Editing a minibinder against a gammaproteobacterial N-acetyltransferase

The surface this binder covered on its target, an N-acetyltransferase from Gammaproteobacteria, ran from a helical patch across neighbouring strands and out into loops. It offered tyrosine rings and other nonpolar groups to rest against, charged side chains to pair with, and backbone open to hydrogen bonding. The binder, a 77-residue minibinder, met it with its third and fourth helices. All structures and binding outcomes described here were computed, and none was measured.

Target sequence: MRRALTADLEDLMALEVRCFAGADGLFNRRQLRYLLSSPRCAWFIAGDFEGAVCVLLAANGRRRWGRLYSLAVDPQYRNRGVARRLLATSFAWLREQGIAIVRAEVKSANGAARRLYADLGFTEEGVLPDYYGPGHPGIKLCRPL

Starting binder sequence: VSAIERAIRAYSFRAILYRFRVIARHLHRRRRRLLLDLLDEAEDRGDTSRELFAELIEAFGREEVERFIDRYLDREQ

Modelled complex:
């Protein structure tokens, strides 16, 4: 497990494409570069790009939380605990930043991802109508750190 | 005079925040979430409008930010 650097941009882009098939809300090159350069964001990489996680420090007034922007595991490395290790690393980093809660979103129809997040200690906080398009709601997730 | 400079002259910081939160509804979810988080952080820091636009340019590019201004921010809604 290692923290990503700006030099990892191309390999992270390739991993995101392999994991999400160009479908749902890929960050473009500029946005990935921005996130890699931001002191409020951390990317962690498992192995030789077996998976990656992106977390951001978010704020609203005096409230602060972590937000899970991306969790990608290469299809060839699924079911080997990669996602759990990536999240554990990101949660440790968020705790070091003084963060007590992490939030995420997932498609309501994505049962596999919802089960994974529940197993990892996330709870469902509510529904985001049409978050992934008309008739495609999202689920708000949160987890204490 | 650029679209960004026109927006800085025409709107208060709070009006820019409000209008860009409305613009976010037209973005794909990851870009929407990134924009909303940037706006929230800028408000929390007490940024100037210039500082907000500098951050938006870094995240989205000048051309996309100017397109947001021209298409949505200057419109009467």
């Amino acid at each position: 497990m290692r923290r990503a650097l700006t030099a990892d941009l191309e390999d992270l882009m390739a991993l995101e494409v392999r994991c999400f098939a160009g479908a749902d809300g890929l960050f473009n090159r500029r946005q990935l570069r921005y996130l890699l350069s931001s002191p409020r964001c951390a990317w962690f990489i498992a192995g030789d790009f077996e998976g990656a996680v992106c977390v951001l420090l978010a704020a609203n007034g005096r409230r602060r939380w972590g937000r899970l922007y991306s969790l990608a595991v290469d299809p060839q490395y699924r079911n080997r605990g990669v996602a759990r290790r990536l999240l554990a690393t990101s949660f440790a980093w968020l705790r070091e930043q003084g963060i007590a809660i992490v939030r995420a979103e997932v498609k309501s129809a994505n049962g596999a991802a919802r089960r994974l997040y529940a197993d990892l200690g996330f709870t469902e906080e509510g529904v985001l109508p049409d978050y992934y398009g008309p008739g495609h709601p999202g689920i708000k997730l949160c987890r204490p750190l | 005079v650029s679209a960004i400079e026109r927006a800085i002259r025409a709107y208060s910081f709070r009006a820019i925040l409000y209008r860009f939160r409305v613009i976010a509804r037209h973005l794909h979810r990851r870009r929407r979430r990134l924009l909303l988080d940037l706006l929230d952080e800028a408000e929390d820091r007490g940024d100037t409008s210039r500082e907000l636009f500098a951050e938006l340019i870094e995240a989205f590019g000048r051309e996309e930010v100017e397109r947001f201004i021209d298409r949505y921010l200057d419109r009467e809604q």

Each mutant was made from the current lead, meaning the best design up to that point, and was compared with it. An edit was carried forward only if it improved predicted binding.

The first mutant changed binder Arg33 to Lys, in the third helix. The arginine lay against target Tyr69 and Arg67, close to the latter's positive charge. Here is what the edit did to this binder: it lowered predicted affinity. The lysine kept both neighbours and added a salt bridge to target Glu105, a hydrogen bond to the backbone of target Leu68, and another from its own backbone to target Tyr69. These gains did not explain the decline, though arginine's broad, flat end may have suited the tyrosine ring better. Arg33 stayed.

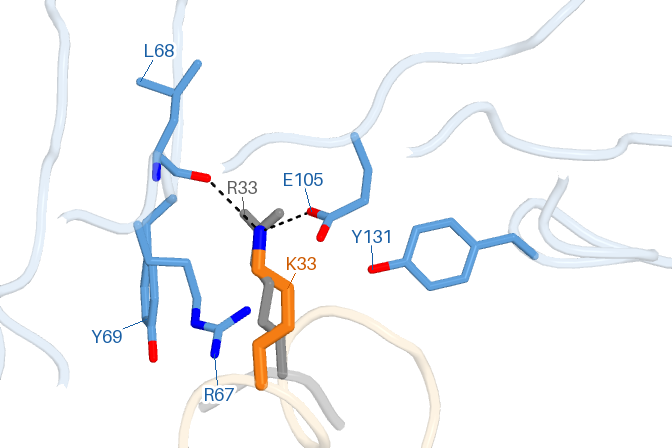
Binder Arg33 to Lys, with the old side chain in gray, the new one in orange, and target residues including Arg67, Tyr69 and Glu105 in blue. Throughout, dashed lines are the polar contacts of just the one model drawn; only those that persist from model to model count as bonds in the text.

Farther along that helix, binder Glu41 to Asp shortened an acidic side chain that rested on target Arg40. The mutant's modelled grip on the target was about as tight as before. The aspartate formed a salt bridge with that arginine, while binder Arg32 gained contact with target Tyr131 and binder Asp37 settled against target Tyr69. Salt bridges on a surface compete with water, which may be why this one brought no clear benefit. The edit was not kept.

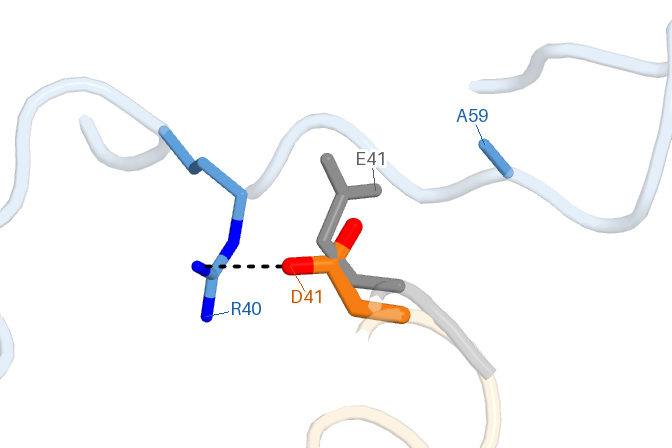
Binder Glu41 to Asp, beside target Arg40 and Ala59.

Binder Arg32 to Met replaced a third-helix residue that only grazed target Tyr131. When binding was assessed, the mutant was predicted to bind about as strongly as the current lead. The methionine lay more fully against the tyrosine, and binder Asp44 gained a salt bridge to target Arg64. The position seemed peripheral enough to accept either a charged or a nonpolar side chain, and the starting design remained the current lead.

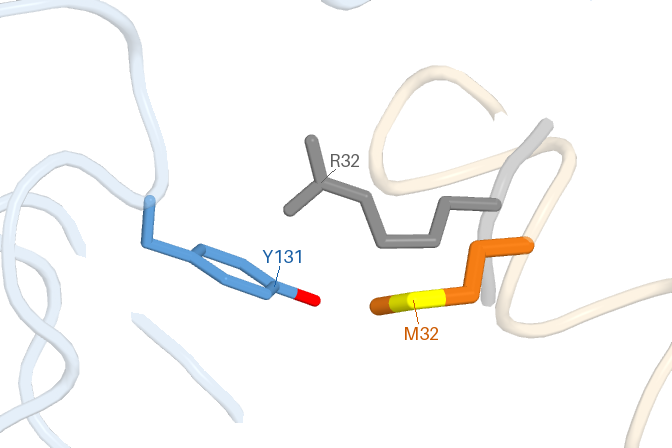
Binder Arg32 to Met, beside target Tyr131.

Binder Leu38 to Ile altered a third-helix residue that sat against Tyr34, in a target helix. The computed effect on the binder's hold was a large tightening. The isoleucine touched the same tyrosine, and binder Glu41 gained a salt bridge to target Arg64. Isoleucine has the same atoms as leucine but branches nearer the backbone, so it may have fitted the ring better or seated the helix in a way that favored the new charge pair. This mutant became the current lead.

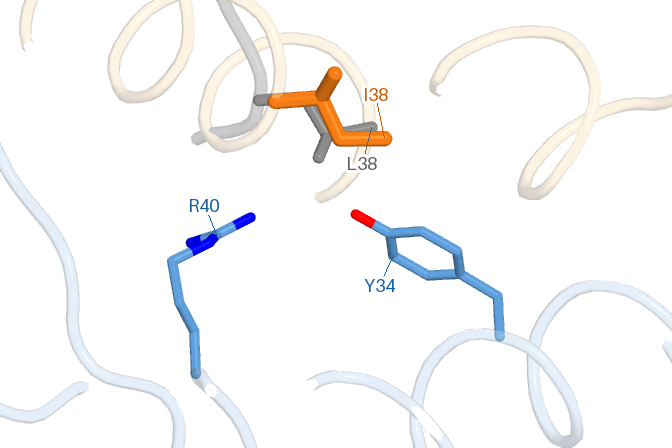
Binder Leu38 to Ile, with target Tyr34 and Arg40.

Binder Arg33 to Lys was then tried with Ile38 in place, the arginine still lying against target Arg67 and Tyr69. In silico, the mutant's affinity declined relative to the current lead. The lysine again bonded with target Glu105, Leu68 and Tyr69, but its charge remained near target Arg67, and binder Arg30 lost its packing against target Gly25. The same outcome in two backgrounds suggested that arginine's shape mattered here as well as its charge. The edit was dropped.

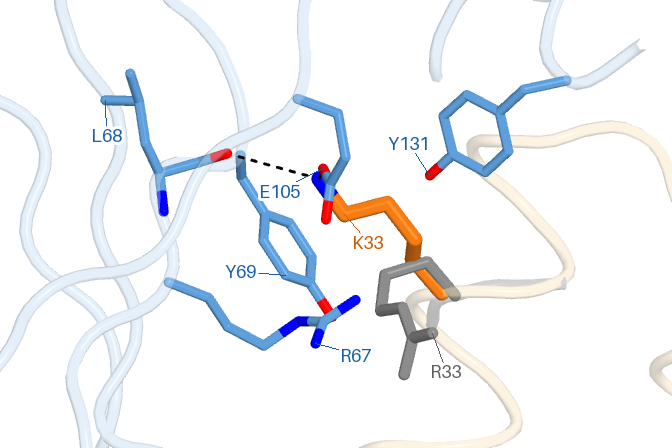
Binder Arg33 to Lys, among target Arg67, Leu68, Tyr69 and Glu105.

In the fourth helix, binder Ile57 to Asp changed a residue whose backbone accepted a hydrogen bond from target Arg30. The edit left predicted affinity essentially unchanged. The aspartate preserved that bond and added a salt bridge to the same arginine, which also bonded to the backbone of binder Glu58. The cost of drawing water away from the charges may have offset their attraction. Ile57 was retained.

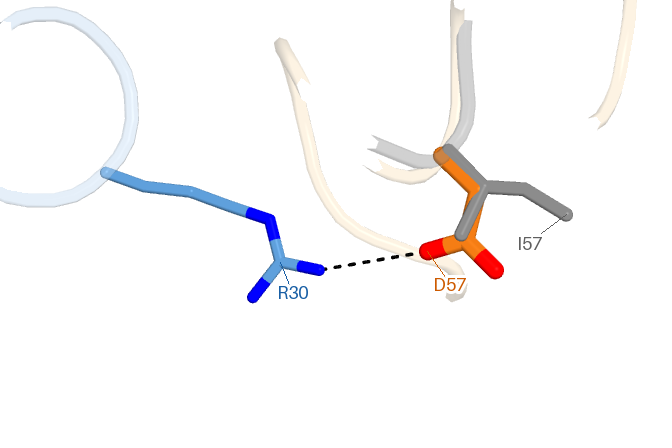
Binder Ile57 to Asp, beside target Arg30.

Binder Ile38 to Glu put a charge where a nonpolar side chain had met target Tyr34. This mutant's predicted grip was looser than before. The glutamate still touched the tyrosine, hydrogen-bonded to it and paired with target Arg40. Elsewhere, binder Arg30 gained contact with target Leu26, and the backbone of binder Glu58 bonded to target Arg30. Taken together, leucine, isoleucine and glutamate suggested that a well-shaped nonpolar surface was worth more here than added polar bonds. The current lead kept Ile38.

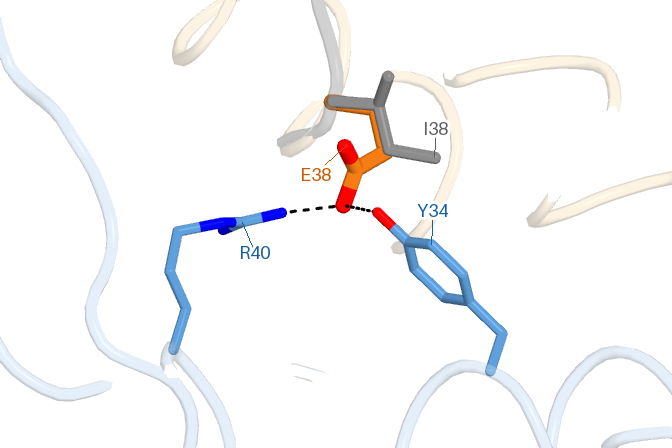
Binder Ile38 to Glu, with target Tyr34 and Arg40.

Binder His28 to Pro fell in the loop just before the third helix, where the histidine had no lasting contact with the target. The mutant was predicted to bind more strongly than the current lead. The proline only brushed target Gly25, so direct contact explained little. Proline's ring restricts the backbone, and it may have held the loop in a shape ready for binding. Pro28 was carried forward with Ile38.

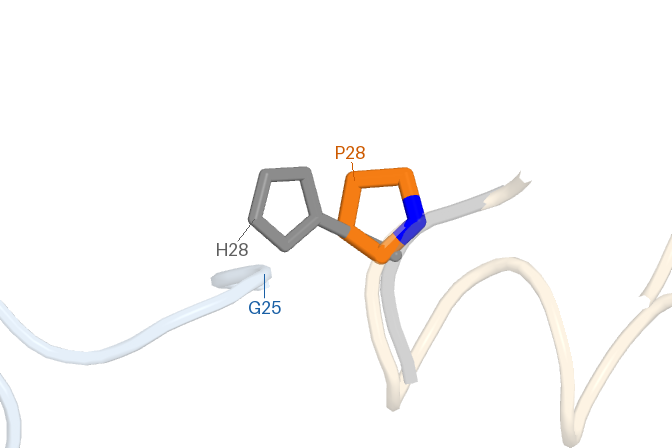
Binder His28 to Pro, near target Gly25.

Binder Gly61 to Tyr placed an aromatic ring in the loop after the fourth helix, where the glycine had made only glancing contact with target Arg30. The effect on the binder's modelled hold was a large loosening. The tyrosine rested against that arginine, but the backbone of binder Arg33 lost a hydrogen bond to target Tyr69 that the current lead had by then acquired. Glycine permits backbone angles that other residues resist, so replacing it may have strained the loop and shifted the binder. The edit was discarded.

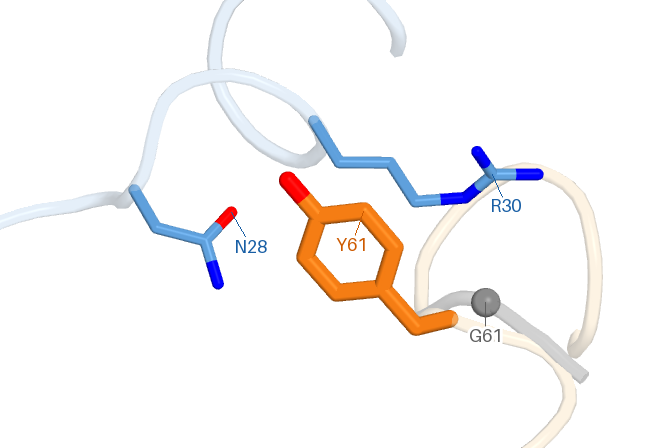
Binder Gly61 to Tyr, with target Asn28 and Arg30.

Binder Arg31 to Pro changed a residue in the first turn of the third helix that leaned on target Gln31. In silico, this mutant's affinity improved over the current lead. The proline kept that contact and also reached target Gly25. Proline disrupts the middle of a helix but is often welcome in the first turn, where no backbone amide hydrogen is needed for helical bonding. It plausibly steadied the helix start while fitting closely against the target loop. Pro31 joined Pro28 and Ile38 in the current lead.

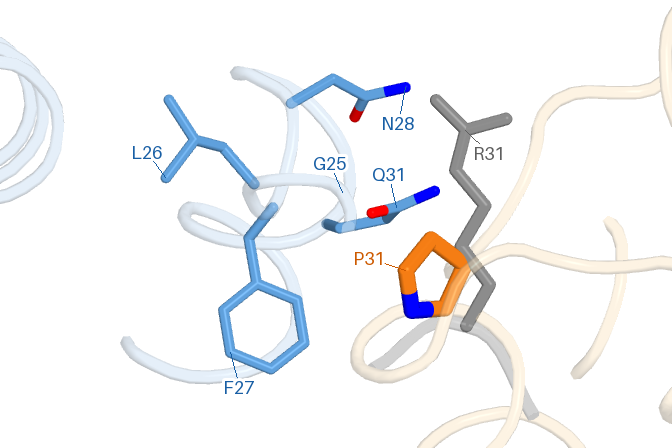
Binder Arg31 to Pro, with target Gly25, Leu26, Phe27, Asn28 and Gln31.

Next door, binder Arg30 to Val shortened a side chain that formed a salt bridge with target Glu16 and lay along target Phe20, Gly25, Leu26 and Phe27. The edit lowered the binder's predicted affinity. Of those partners, the valine retained only Gly25 and Phe27, and binder Pro28 lost its contact with target Gly25. Arginine probably served two purposes, its long stem lining the nonpolar patch and its charged tip reaching the glutamate. Arg30 remained in the binder.

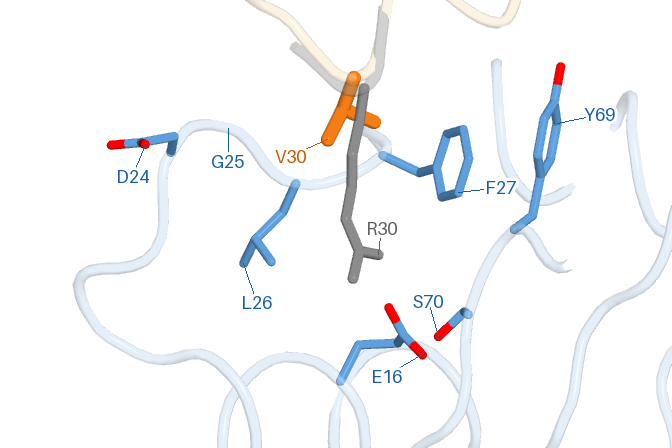
Binder Arg30 to Val, with target residues including Glu16, Gly25, Leu26 and Phe27.

Binder Gly61 to Trp returned to the loop glycine that just skimmed target Arg30. The mutant's computed grip was far looser than before. Despite its size, the tryptophan hardly touched that arginine. The backbone bond from binder Arg33 to target Tyr69 disappeared, as did the salt bridge from binder Glu41 to target Arg64. As with tyrosine, losses elsewhere in the interface suggested that a bulky ring disturbed how the whole binder sat. The glycine stayed.

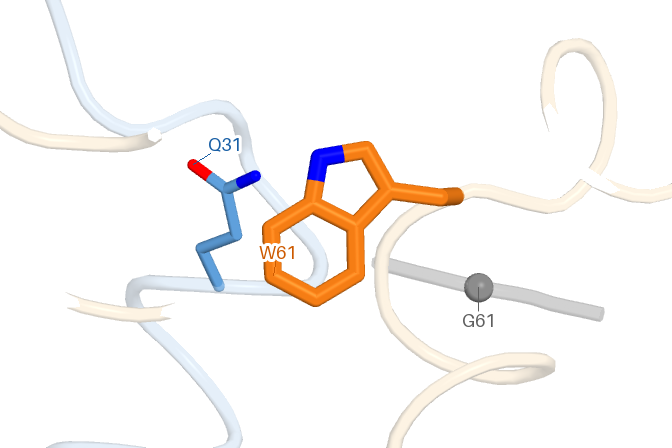
Binder Gly61 to Trp, with the old binder laid onto the new pose and target Gln31 drawn.

Binder Ile57 to Gln put a neutral polar side chain on the residue whose backbone bonded to target Arg30. The mutant was expected to bind about as strongly as the current lead. The backbone bond persisted and no new contact appeared, consistent with a position where the side chain mattered little. The edit was not carried forward.

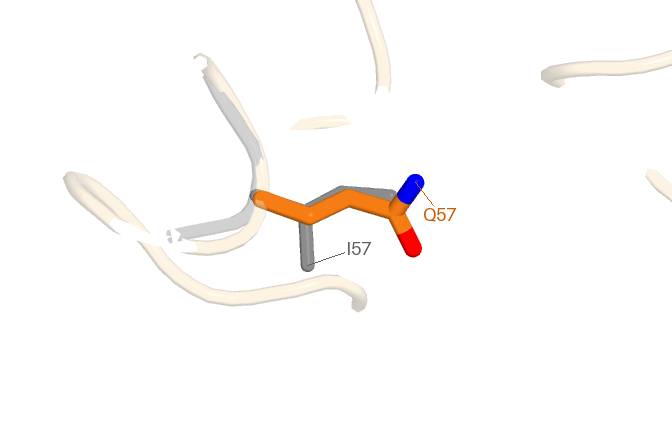
Binder Ile57 to Gln, with no target residue close enough to be drawn.

Binder Ala59 to Leu enlarged a small fourth-helix residue tucked against target Tyr34. The predicted effect was a looser hold on the target. The leucine touched target Gln31 as well as Tyr34, while binder Leu34 left target Gln31 for target Leu35 and Tyr69. Binder Arg30 lost contact with target Gly25, and binder Arg33 lost its backbone bond to target Tyr69. The larger side chain seemed to act as a wedge, gaining contact at its neighbours' expense. Ala59 was kept.

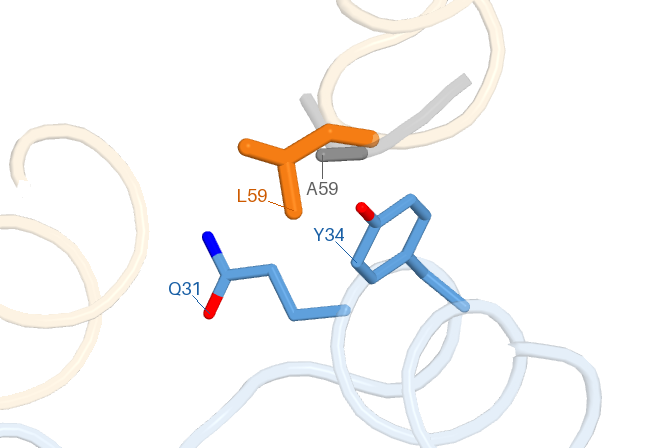
Binder Ala59 to Leu, with target Gln31 and Tyr34.

Binder Ala59 to Met replaced the same methyl group on target Tyr34 with a long, unbranched side chain. In silico, affinity declined relative to the current lead. The methionine also touched target Gln31 and Tyr34, and binder Leu34 changed partners in the same way. Target Tyr69 lost its bond to the backbone of binder Arg33 and its packing with binder Asp37, which now pressed on target Arg67. Since a flexible side chain fared like a branched one, size was the likely problem. The current lead was unchanged.

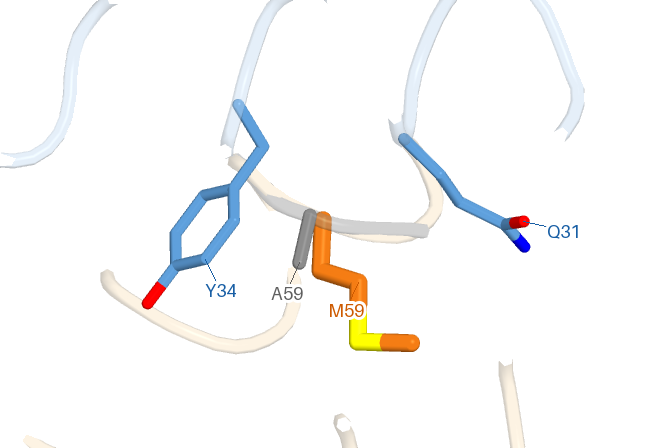
Binder Ala59 to Met, with target Gln31 and Tyr34.

Binder Ile57 to Val trimmed one carbon from the residue that met target Arg30 through its backbone. The edit kept predicted affinity about the same. The valine made the same hydrogen bond, as aspartate and glutamine had, supporting the inference that the backbone did the work here. The edit was not adopted.

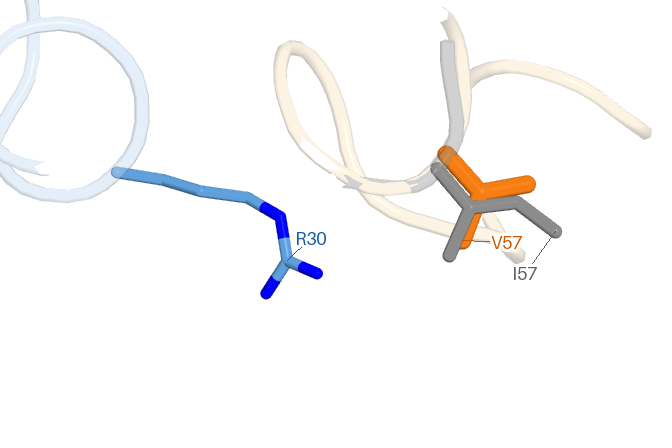
Binder Ile57 to Val, beside target Arg30.

The best design overall carried His28 to Pro, Arg31 to Pro and Leu38 to Ile. It was predicted to bind far better than the starting design, and its interface was modelled with confidence.

Final binder sequence: VSAIERAIRAYSFRAILYRFRVIARHLPRRPRRLLLDILDEAEDRGDTSRELFAELIEAFGREEVERFIDRYLDREQ

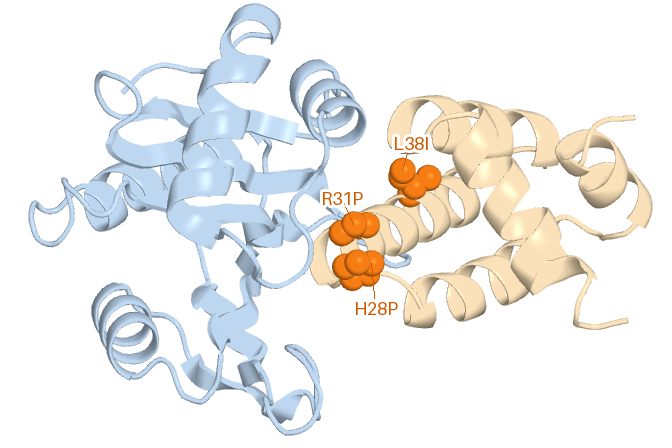
The whole final complex, with the target in pale blue, the binder in pale orange and the side chains that differ from the start as orange spheres.

The predictions favored a close nonpolar fit around target Tyr34, with isoleucine at binder position 38 and a small alanine at 59. They favored arginine over valine at binder position 30, reaching target Glu16 along a nonpolar patch, and arginine over lysine at 33, beside target Tyr69. Prolines suited binder positions 28 and 31, probably by steadying the start of the third helix. Binder Leu34 and Glu55 also met target Tyr34, and binder Asp37 paired with target Arg67 and Tyr69, although no edit tested those three positions.

Binder positions 32, 41 and 57 tolerated the alternatives tried. The predictions disfavored aromatic bulk in place of binder Gly61, larger side chains at 59 and a negative charge at 38. Added salt bridges were an unreliable guide, and this target's modelled preference appeared to be for side chains that fitted its surface without displacing the rest of the binder.